# Designing a minibinder for an acidic, loop-rich surface

How do you grip a surface that is already comfortable in water? This site on a DUF2442 domain-containing protein from Solirubrobacterales mixes aspartate and glutamate with exposed hydrophobic side chains and glycine-rich loops. A binder that strips water from those acids has to offer something in return.

Target sequence: MNPSRTTITQVEPLAGHWLRLTFGDGAVHEVDLADLLQAGGVFGPIRDDRAVFEAVTLDREFGTIVWPGDVDLDPDVLRGDQAAASGAALRRRVVQAA

Starting minibinder, 82 residues: QRYKVKISVEFSYGYLPAKLSNVSEEEAKEIVKEILSIEDPEEIVKAVERIAEKYGVKVNKYFLDLEGEKKINKRVRVVPLN

Co-folded model of the target and the binder:
């Protein structure tokens, strides 16, 4: 059984719109979602309400993060393996390499 | 064996999730094939709505104007139903 390197196993909201994410291979990245959240629509409450942003949880069943309203993000995008549909840039800091 | 299926479609200006339960293996394979094959934004919305309705799931459309939309990210996740 080979866990996906992009499966997310831990999430921690940080200041601003940064998240600290632990991936299935042990890597830890800090990712800034500010540009992605500017898309608006369903992302608006996540961008504008700190309590909503901090309500992010881990969906262990599907291996990603989720906000209220069943809004998730593609873990491949969060890892940097795939571009966001909006073209948003995701600034990142690699805290721990795999 | 039955499955849970999550369809997630990300648009530049919107997001379209659908969580399905009690999906047969054959239907799960067909959903993956259909969703991943559709590139047209209006067609993908219609497909997700049709599939969701079959399973009694309401779809919340956050983006209604798809004119000019060129890029969508599609993801279908299938996990066993316990």
């Amino acid at each position: 059984m080979n866990p996906s390197r992009t499966t997310i196993t831990q999430v921690e909201p940080l200041a601003g719109h940064w998240l600290r994410l632990t991936f299935g291979d042990g890597a830890v990245h800090e990712v800034d979602l500010a540009d992605l959240l500017q898309a608006g629509g369903v992302f608006g409450p996540i961008r504008d309400d700190r309590a909503v942003f901090e309500a992010v949880t881990l969906d262990r069943e599907f291996g990603t993060i989720v906000w209220p309203g069943d809004v998730d993000l593609d873990p491949d995008v969060l890892r940097g393996d795939q571009a966001a549909a909006s073209g948003a840039a995701l600034r990142r800091r690699v805290v721990q390499a795999a | 064996q039955r499955y849970k299926v999550k369809i997630s479609v990300e648009f530049s200006y919107g997001y379209l999730p659908a969580k399905l339960s009690n999906v047969s293996e054959e239907e799960a394979k067909e959903i993956v094939k259909e969703i991943l094959s559709i590139e047209d934004p209006e067609e993908i919305v219609k497909a997700v709505e049709r599939i969701a309705e079959k399973y009694g799931v309401k779809v919340n459309k956050y983006f209604l104007d798809l004119e000019g939309e060129k890029k969508i990210n599609k993801r279908v996740r299938v996990v066993p139903l316990n």

All the structures and binding outcomes here come from computation, and none is measured. Each trial makes one swap in the template, meaning the best binder so far.

## 1. What happens with Lys19 to Arg?

Lys19, on the binder's second strand, rests against target Phe62 and forms a salt bridge with Asp70. The swap is predicted to stabilize the complex and enters the template. Arginine keeps those partners and adds bridges to target Asp59 and Glu61 as the pose shifts. Its broad guanidinium group may suit this cluster of acids.

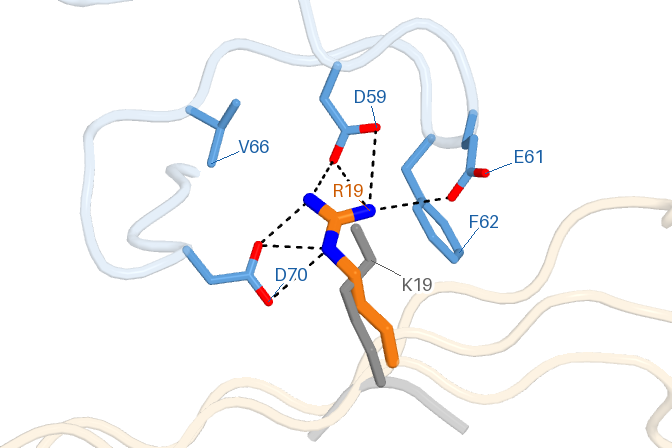
Lys19 to Arg, with the old side chain gray, the new one orange, and target Asp59, Glu61, Phe62 and Asp70 blue. Only one of the repeated predictions is pictured each time, with dashes for its possible hydrogen bonds; only those that persist from model to model count as bonds in the text.

## 2. How does Arg75 to Ala fare?

On the third strand, Arg75 pairs with target Asp72, hydrogen-bonds to its backbone and touches Asp74. Predicted binding is reduced. The binder shifts and alanine only grazes Asp74, so the missing links to Asp72 are the likely cost.

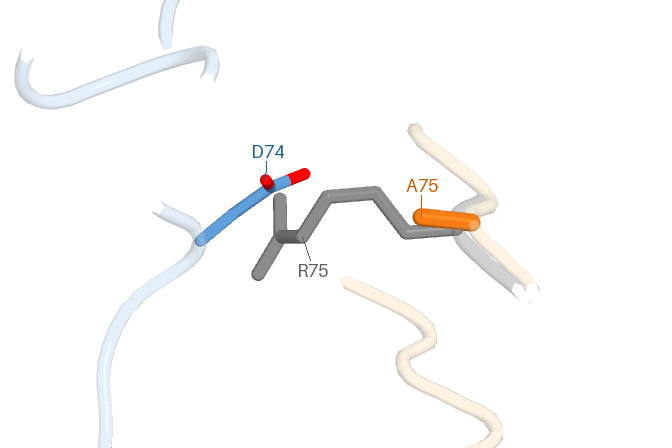
Arg75 to Ala near target Asp74, with the old binder overlaid on the new pose.

## 3. What does Arg19 to Thr do?

Arg19 bridges target Asp59, Glu61 and Asp70 while leaning on Phe62. The result is a large predicted loss. In an altered pose, threonine offers only a hydrogen bond to Asp70. A short, neutral side chain probably cannot serve the whole cluster.

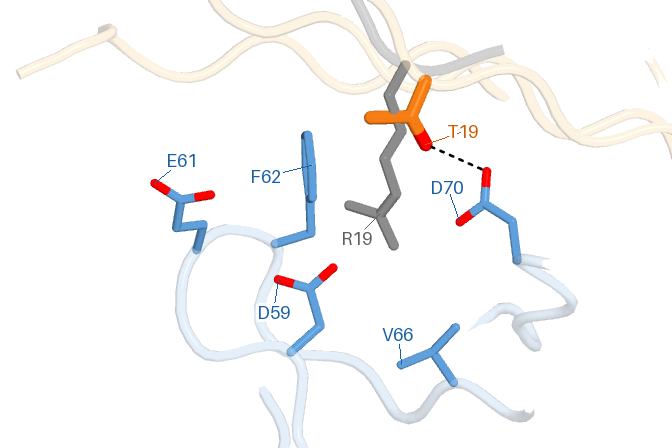
Arg19 to Thr beside target Asp59, Glu61, Phe62 and Asp70.

## 4. What about Arg75 to Met?

This swap puts a long, uncharged side chain where Arg75 meets target Asp72 and Asp74. Predicted affinity decreases. The pose moves and methionine lies against target Thr64, Asp74 and Pro75, but that packing apparently cannot replace the polar bonds to Asp72.

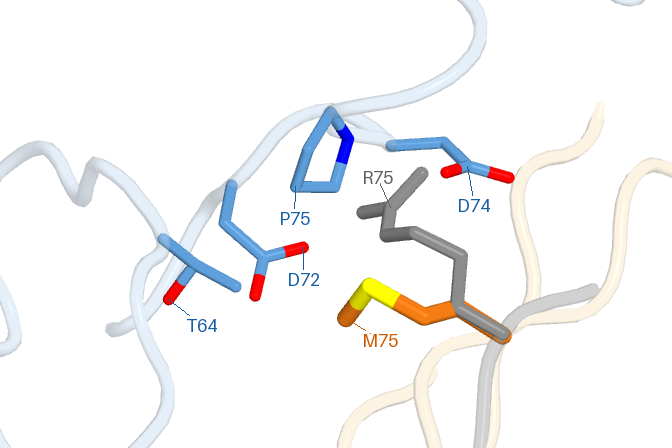
Arg75 to Met near target Thr64, Asp72, Asp74 and Pro75, with the old binder overlaid on the new pose.

## 5. What follows from Arg77 to Ile?

Arg77, also on the third strand, touches target Phe62 and Pro75 and hydrogen-bonds to the Phe62 backbone. Isoleucine is predicted to destabilize the complex. It retains only the Phe62 packing, and in the shifted pose binder Lys6 lets go of target Asp70. Arginine may help align the wider interface.

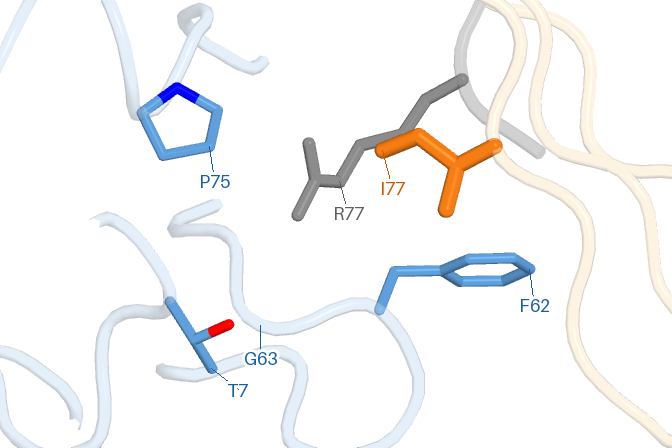
Arg77 to Ile beside target Phe62, Gly63 and Pro75.

## 6. How does Lys6 to Gln play out?

From the first strand, Lys6 bridges target Asp70 and Asp72, bonds to the Asp70 backbone and touches Phe62. The swap brings a predicted loss. As the binder moves, glutamine keeps Phe62 and hydrogen-bonds to Asp72, but it cannot form salt bridges, which suggests the charge matters.

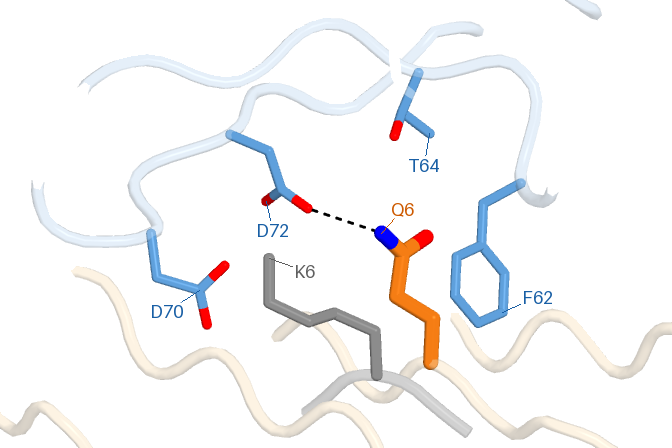
Lys6 to Gln beside target Phe62, Asp70 and Asp72.

## 7. What does Arg77 to Gln change?

Here a neutral, polar residue replaces the arginine lying against target Phe62 and Pro75. Predicted binding is reduced. The hydrogen bond to the Phe62 backbone survives, yet the Pro75 contact goes, the pose shifts and binder Lys6 again loses target Asp70. Arginine's reach or charge seems to matter beyond that bond.

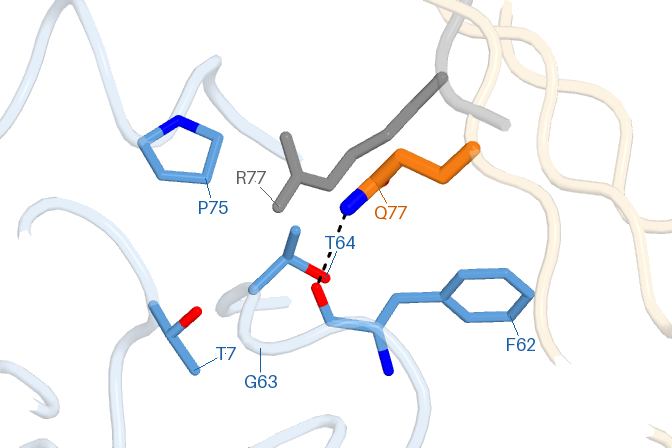
Arg77 to Gln beside target Phe62, Thr64 and Pro75.

## 8. What happens with Val76 to Ile?

Val76 sits on the third strand without lasting contact with the target. Predicted affinity increases, and Ile76 joins the template. It makes no regular contact either, though neighboring binder Arg75 now touches target Leu73. The extra bulk might settle the strand, an indirect effect the contacts cannot establish.

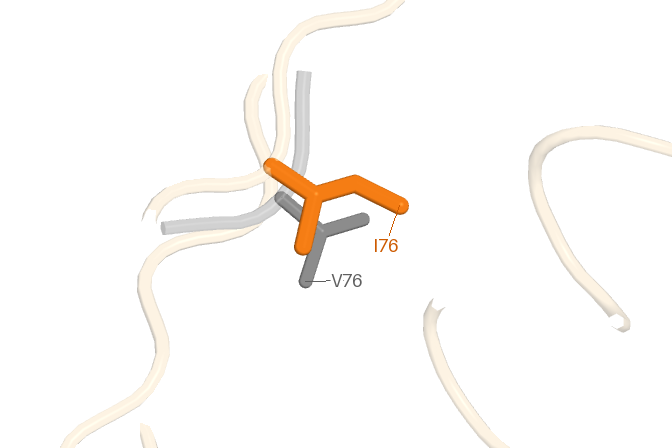
Val76 to Ile, with no target residue close enough to draw.

## 9. How does Gln1 to Pro fare?

Gln1, at the binder's amino terminus, has no persistent target partner. Predicted binding is sharply reduced. Proline has no partner either, and the contacts leave this result unexplained.

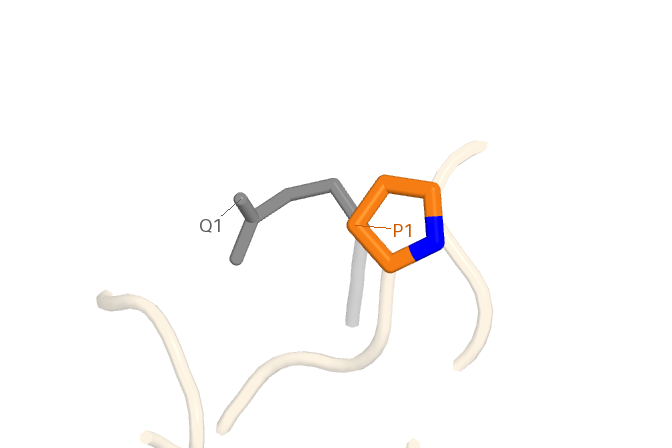
Gln1 to Pro, with no target residue nearby.

## 10. What about Lys4 to Tyr?

Lys4, on the first strand, lies against target Glu61 and Phe62 and hydrogen-bonds to the Glu61 backbone. The swap is predicted to destabilize the complex severely. No reliable pose emerges, so it is only a guess that a bulky, neutral ring suits this acidic edge poorly.

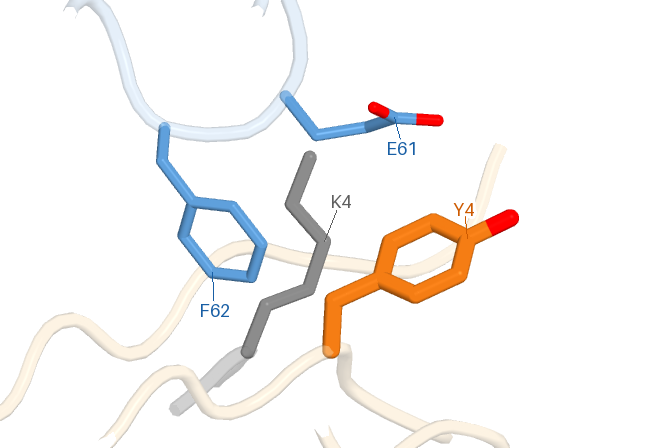
Lys4 to Tyr beside target Glu61 and Phe62.

## 11. What does Arg77 to Tyr do?

An aromatic ring now replaces the arginine contacting target Phe62 and Pro75. The predicted loss is large. Tyrosine meets target Phe62 and Thr64 in a shifted pose, without the backbone bond or Pro75. Binder Lys6 parts from target Asp70 once more, supporting an aligning role for Arg77.

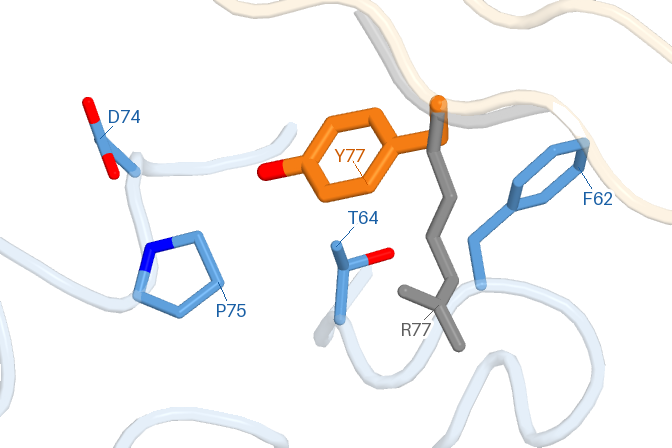
Arg77 to Tyr near target Phe62, Thr64 and Pro75, with the old binder overlaid on the new pose.

## 12. What follows from Asn73 to Trp?

Asn73, on the third strand, just brushes target Ala85. Predicted binding is essentially unchanged, and the template keeps asparagine. Tryptophan does rest on target Ala85 and Ser86, but covering these small loop residues seems to earn little.

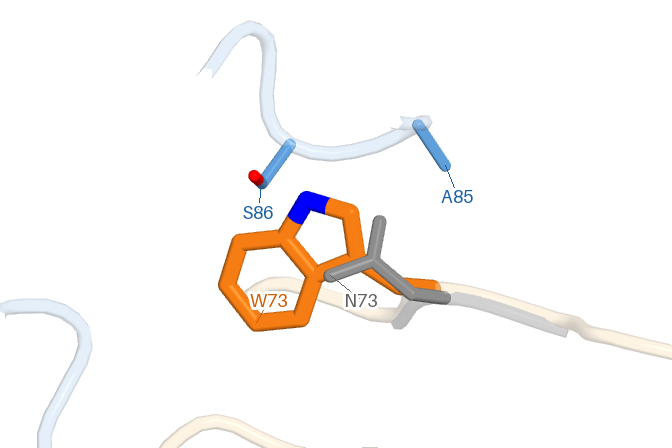
Asn73 to Trp beside target Ala85 and Ser86.

## 13. How does Glu10 to Asp play out?

Glu10, on the first strand, leans on target Phe43. Shortening it gives a predicted gain, so Asp10 is carried forward. Aspartate touches target Val42 instead, and binder Leu64 reaches target Gly41, while binder Arg75 leaves target Asp74. With the charge the same, a closer fit against the Gly41 loop is a plausible reason.

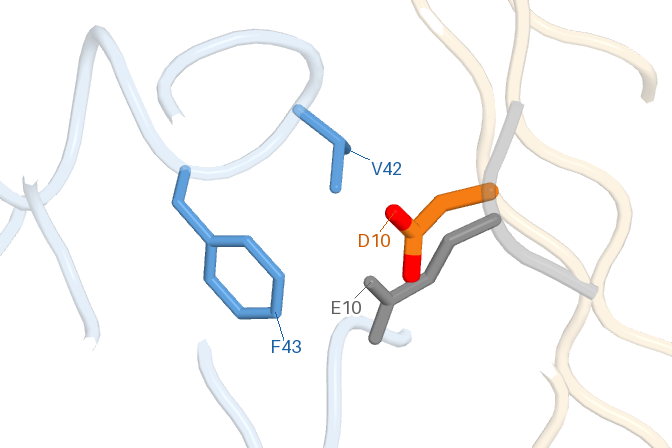
Glu10 to Asp beside target Val42 and Phe43.

## 14. What does Arg19 to Lys do in this template?

This swap restores the starting residue where Arg19 engages target Asp59, Glu61, Asp70 and Phe62. Predicted affinity decreases steeply. Lysine keeps all those partners, although binder Asp10 loses target Val42, so the contacts hardly explain the size of the drop. Arginine's flat tip may offer better hydrogen-bond geometry at the same charge.

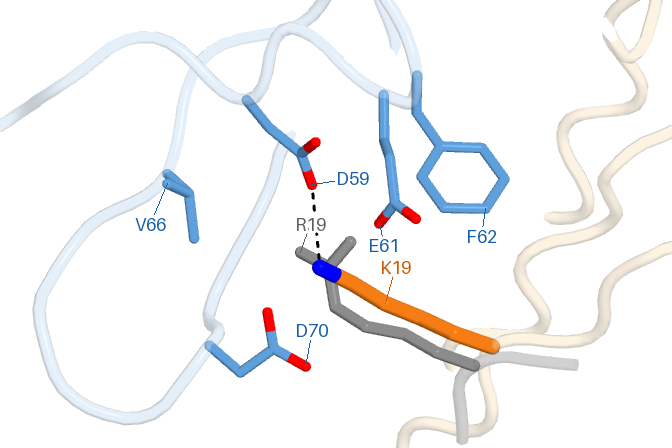
Arg19 to Lys beside target Asp59, Glu61, Phe62 and Asp70.

## 15. What happens with Ser8 to Ala?

Ser8, on the first strand, hydrogen-bonds to target Asp72. Removing its hydroxyl is predicted to destabilize the complex. Alanine scarcely reaches Asp72, and binder Tyr62 and Leu64 lose target Gly69 and Gly41, respectively. The small polar link probably helps seat the binder.

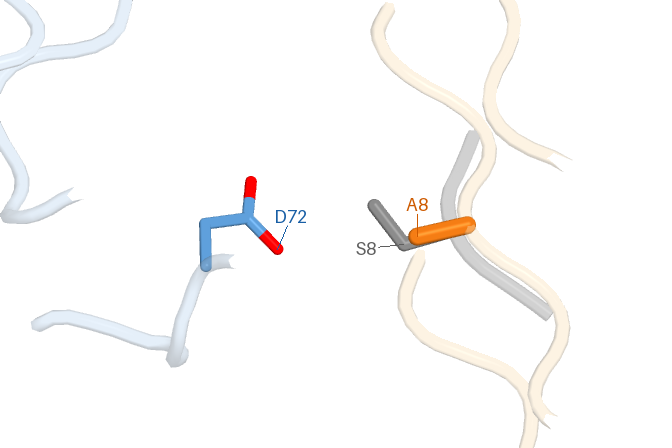
Ser8 to Ala beside target Asp72.

## 16. How does Arg19 to Thr fare in this template?

With Ile76 and Asp10 in the binder, Arg19 still spans target Asp59, Glu61 and Asp70. Predicted binding is again greatly reduced. The pose shifts and threonine touches only target Phe62, pointing to the lost salt bridges as the likely cause.

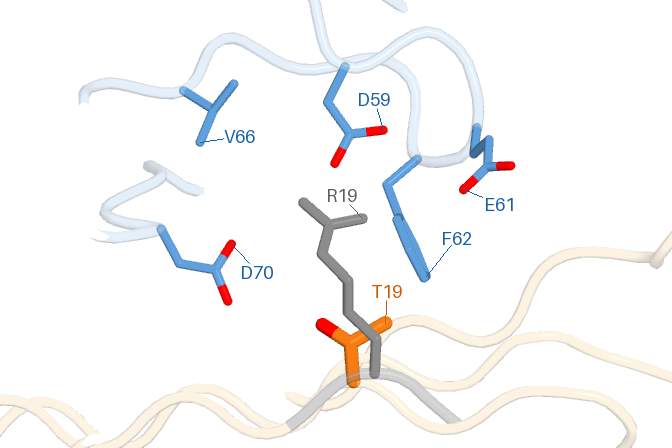
Arg19 to Thr among target Asp59, Glu61, Phe62 and Asp70.

## 17. What about Arg19 to Gln?

Glutamine, longer than threonine but also neutral, takes arginine's place among the same target acids. A large predicted loss follows. The binder cannot be placed with confidence, though the outcome fits a preference for arginine's charge and shape together.

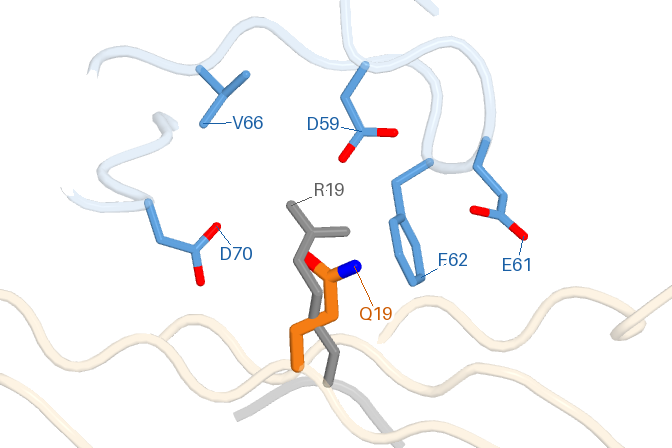
Arg19 to Gln beside target Asp59, Glu61, Phe62 and Asp70.

## 18. What does Lys70 to Asn change?

Binder Lys70 sits in a loop, skimming target Ala39, Gly40 and Gly41. Predicted binding stays about the same, and the swap is not kept. Asparagine finds no stable partner, while binder Asp10 and Leu64 lose target Val42 and Gly41. Those light contacts may count for little on their own.

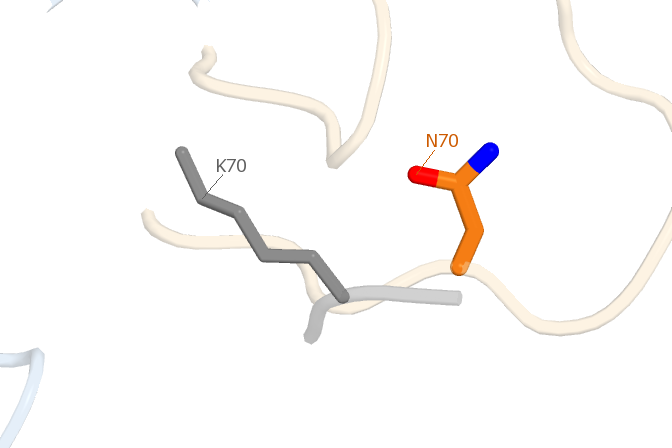
Lys70 to Asn, with the old binder overlaid on the new pose and no target residue close enough to draw.

## What does this target want from a binder?

The best design combines Lys19 to Arg, Val76 to Ile and Glu10 to Asp. Its predicted binding is greatly improved over the start, and its interface is modelled with confidence.

Final sequence: QRYKVKISVDFSYGYLPARLSNVSEEEAKEIVKEILSIEDPEEIVKAVERIAEKYGVKVNKYFLDLEGEKKINKRIRVVPLN

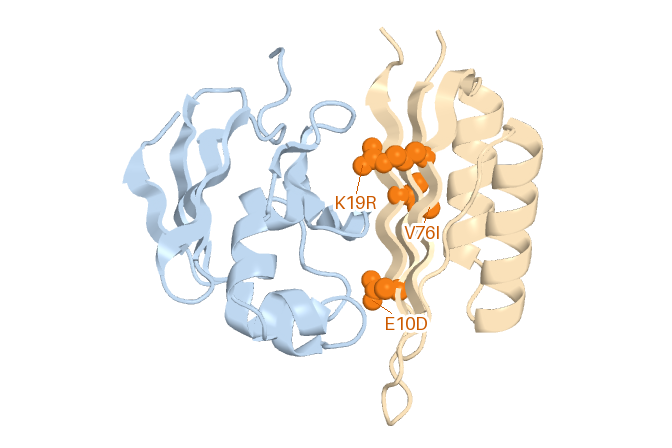
The final complex, with the target pale blue, the binder pale orange and the changed side chains as orange spheres.

The predictions favor long, positive side chains that lie against target Phe62 while reaching nearby acids or backbone. Binder position 19 prefers arginine, even over lysine, to meet target Asp59, Glu61 and Asp70. Binder Lys6 bridges target Asp70 and Asp72, and the latter also takes the binder's Ser8 hydroxyl and Arg75 charge. Binder Lys4 and Arg77 hold the target backbone at Glu61 and Phe62.

Around this core, binder Tyr15, Leu64 and Leu66 cover the target's Gly41 and Val42 patch, and binder Val79 touches target Phe62, though no swap tests them. The predictions also favor the shorter acid at binder position 10 and isoleucine at 76. They argue against proline at position 1, removing the Ser8 hydroxyl, or trading the core's positive residues for neutral ones, even those that offer new packing.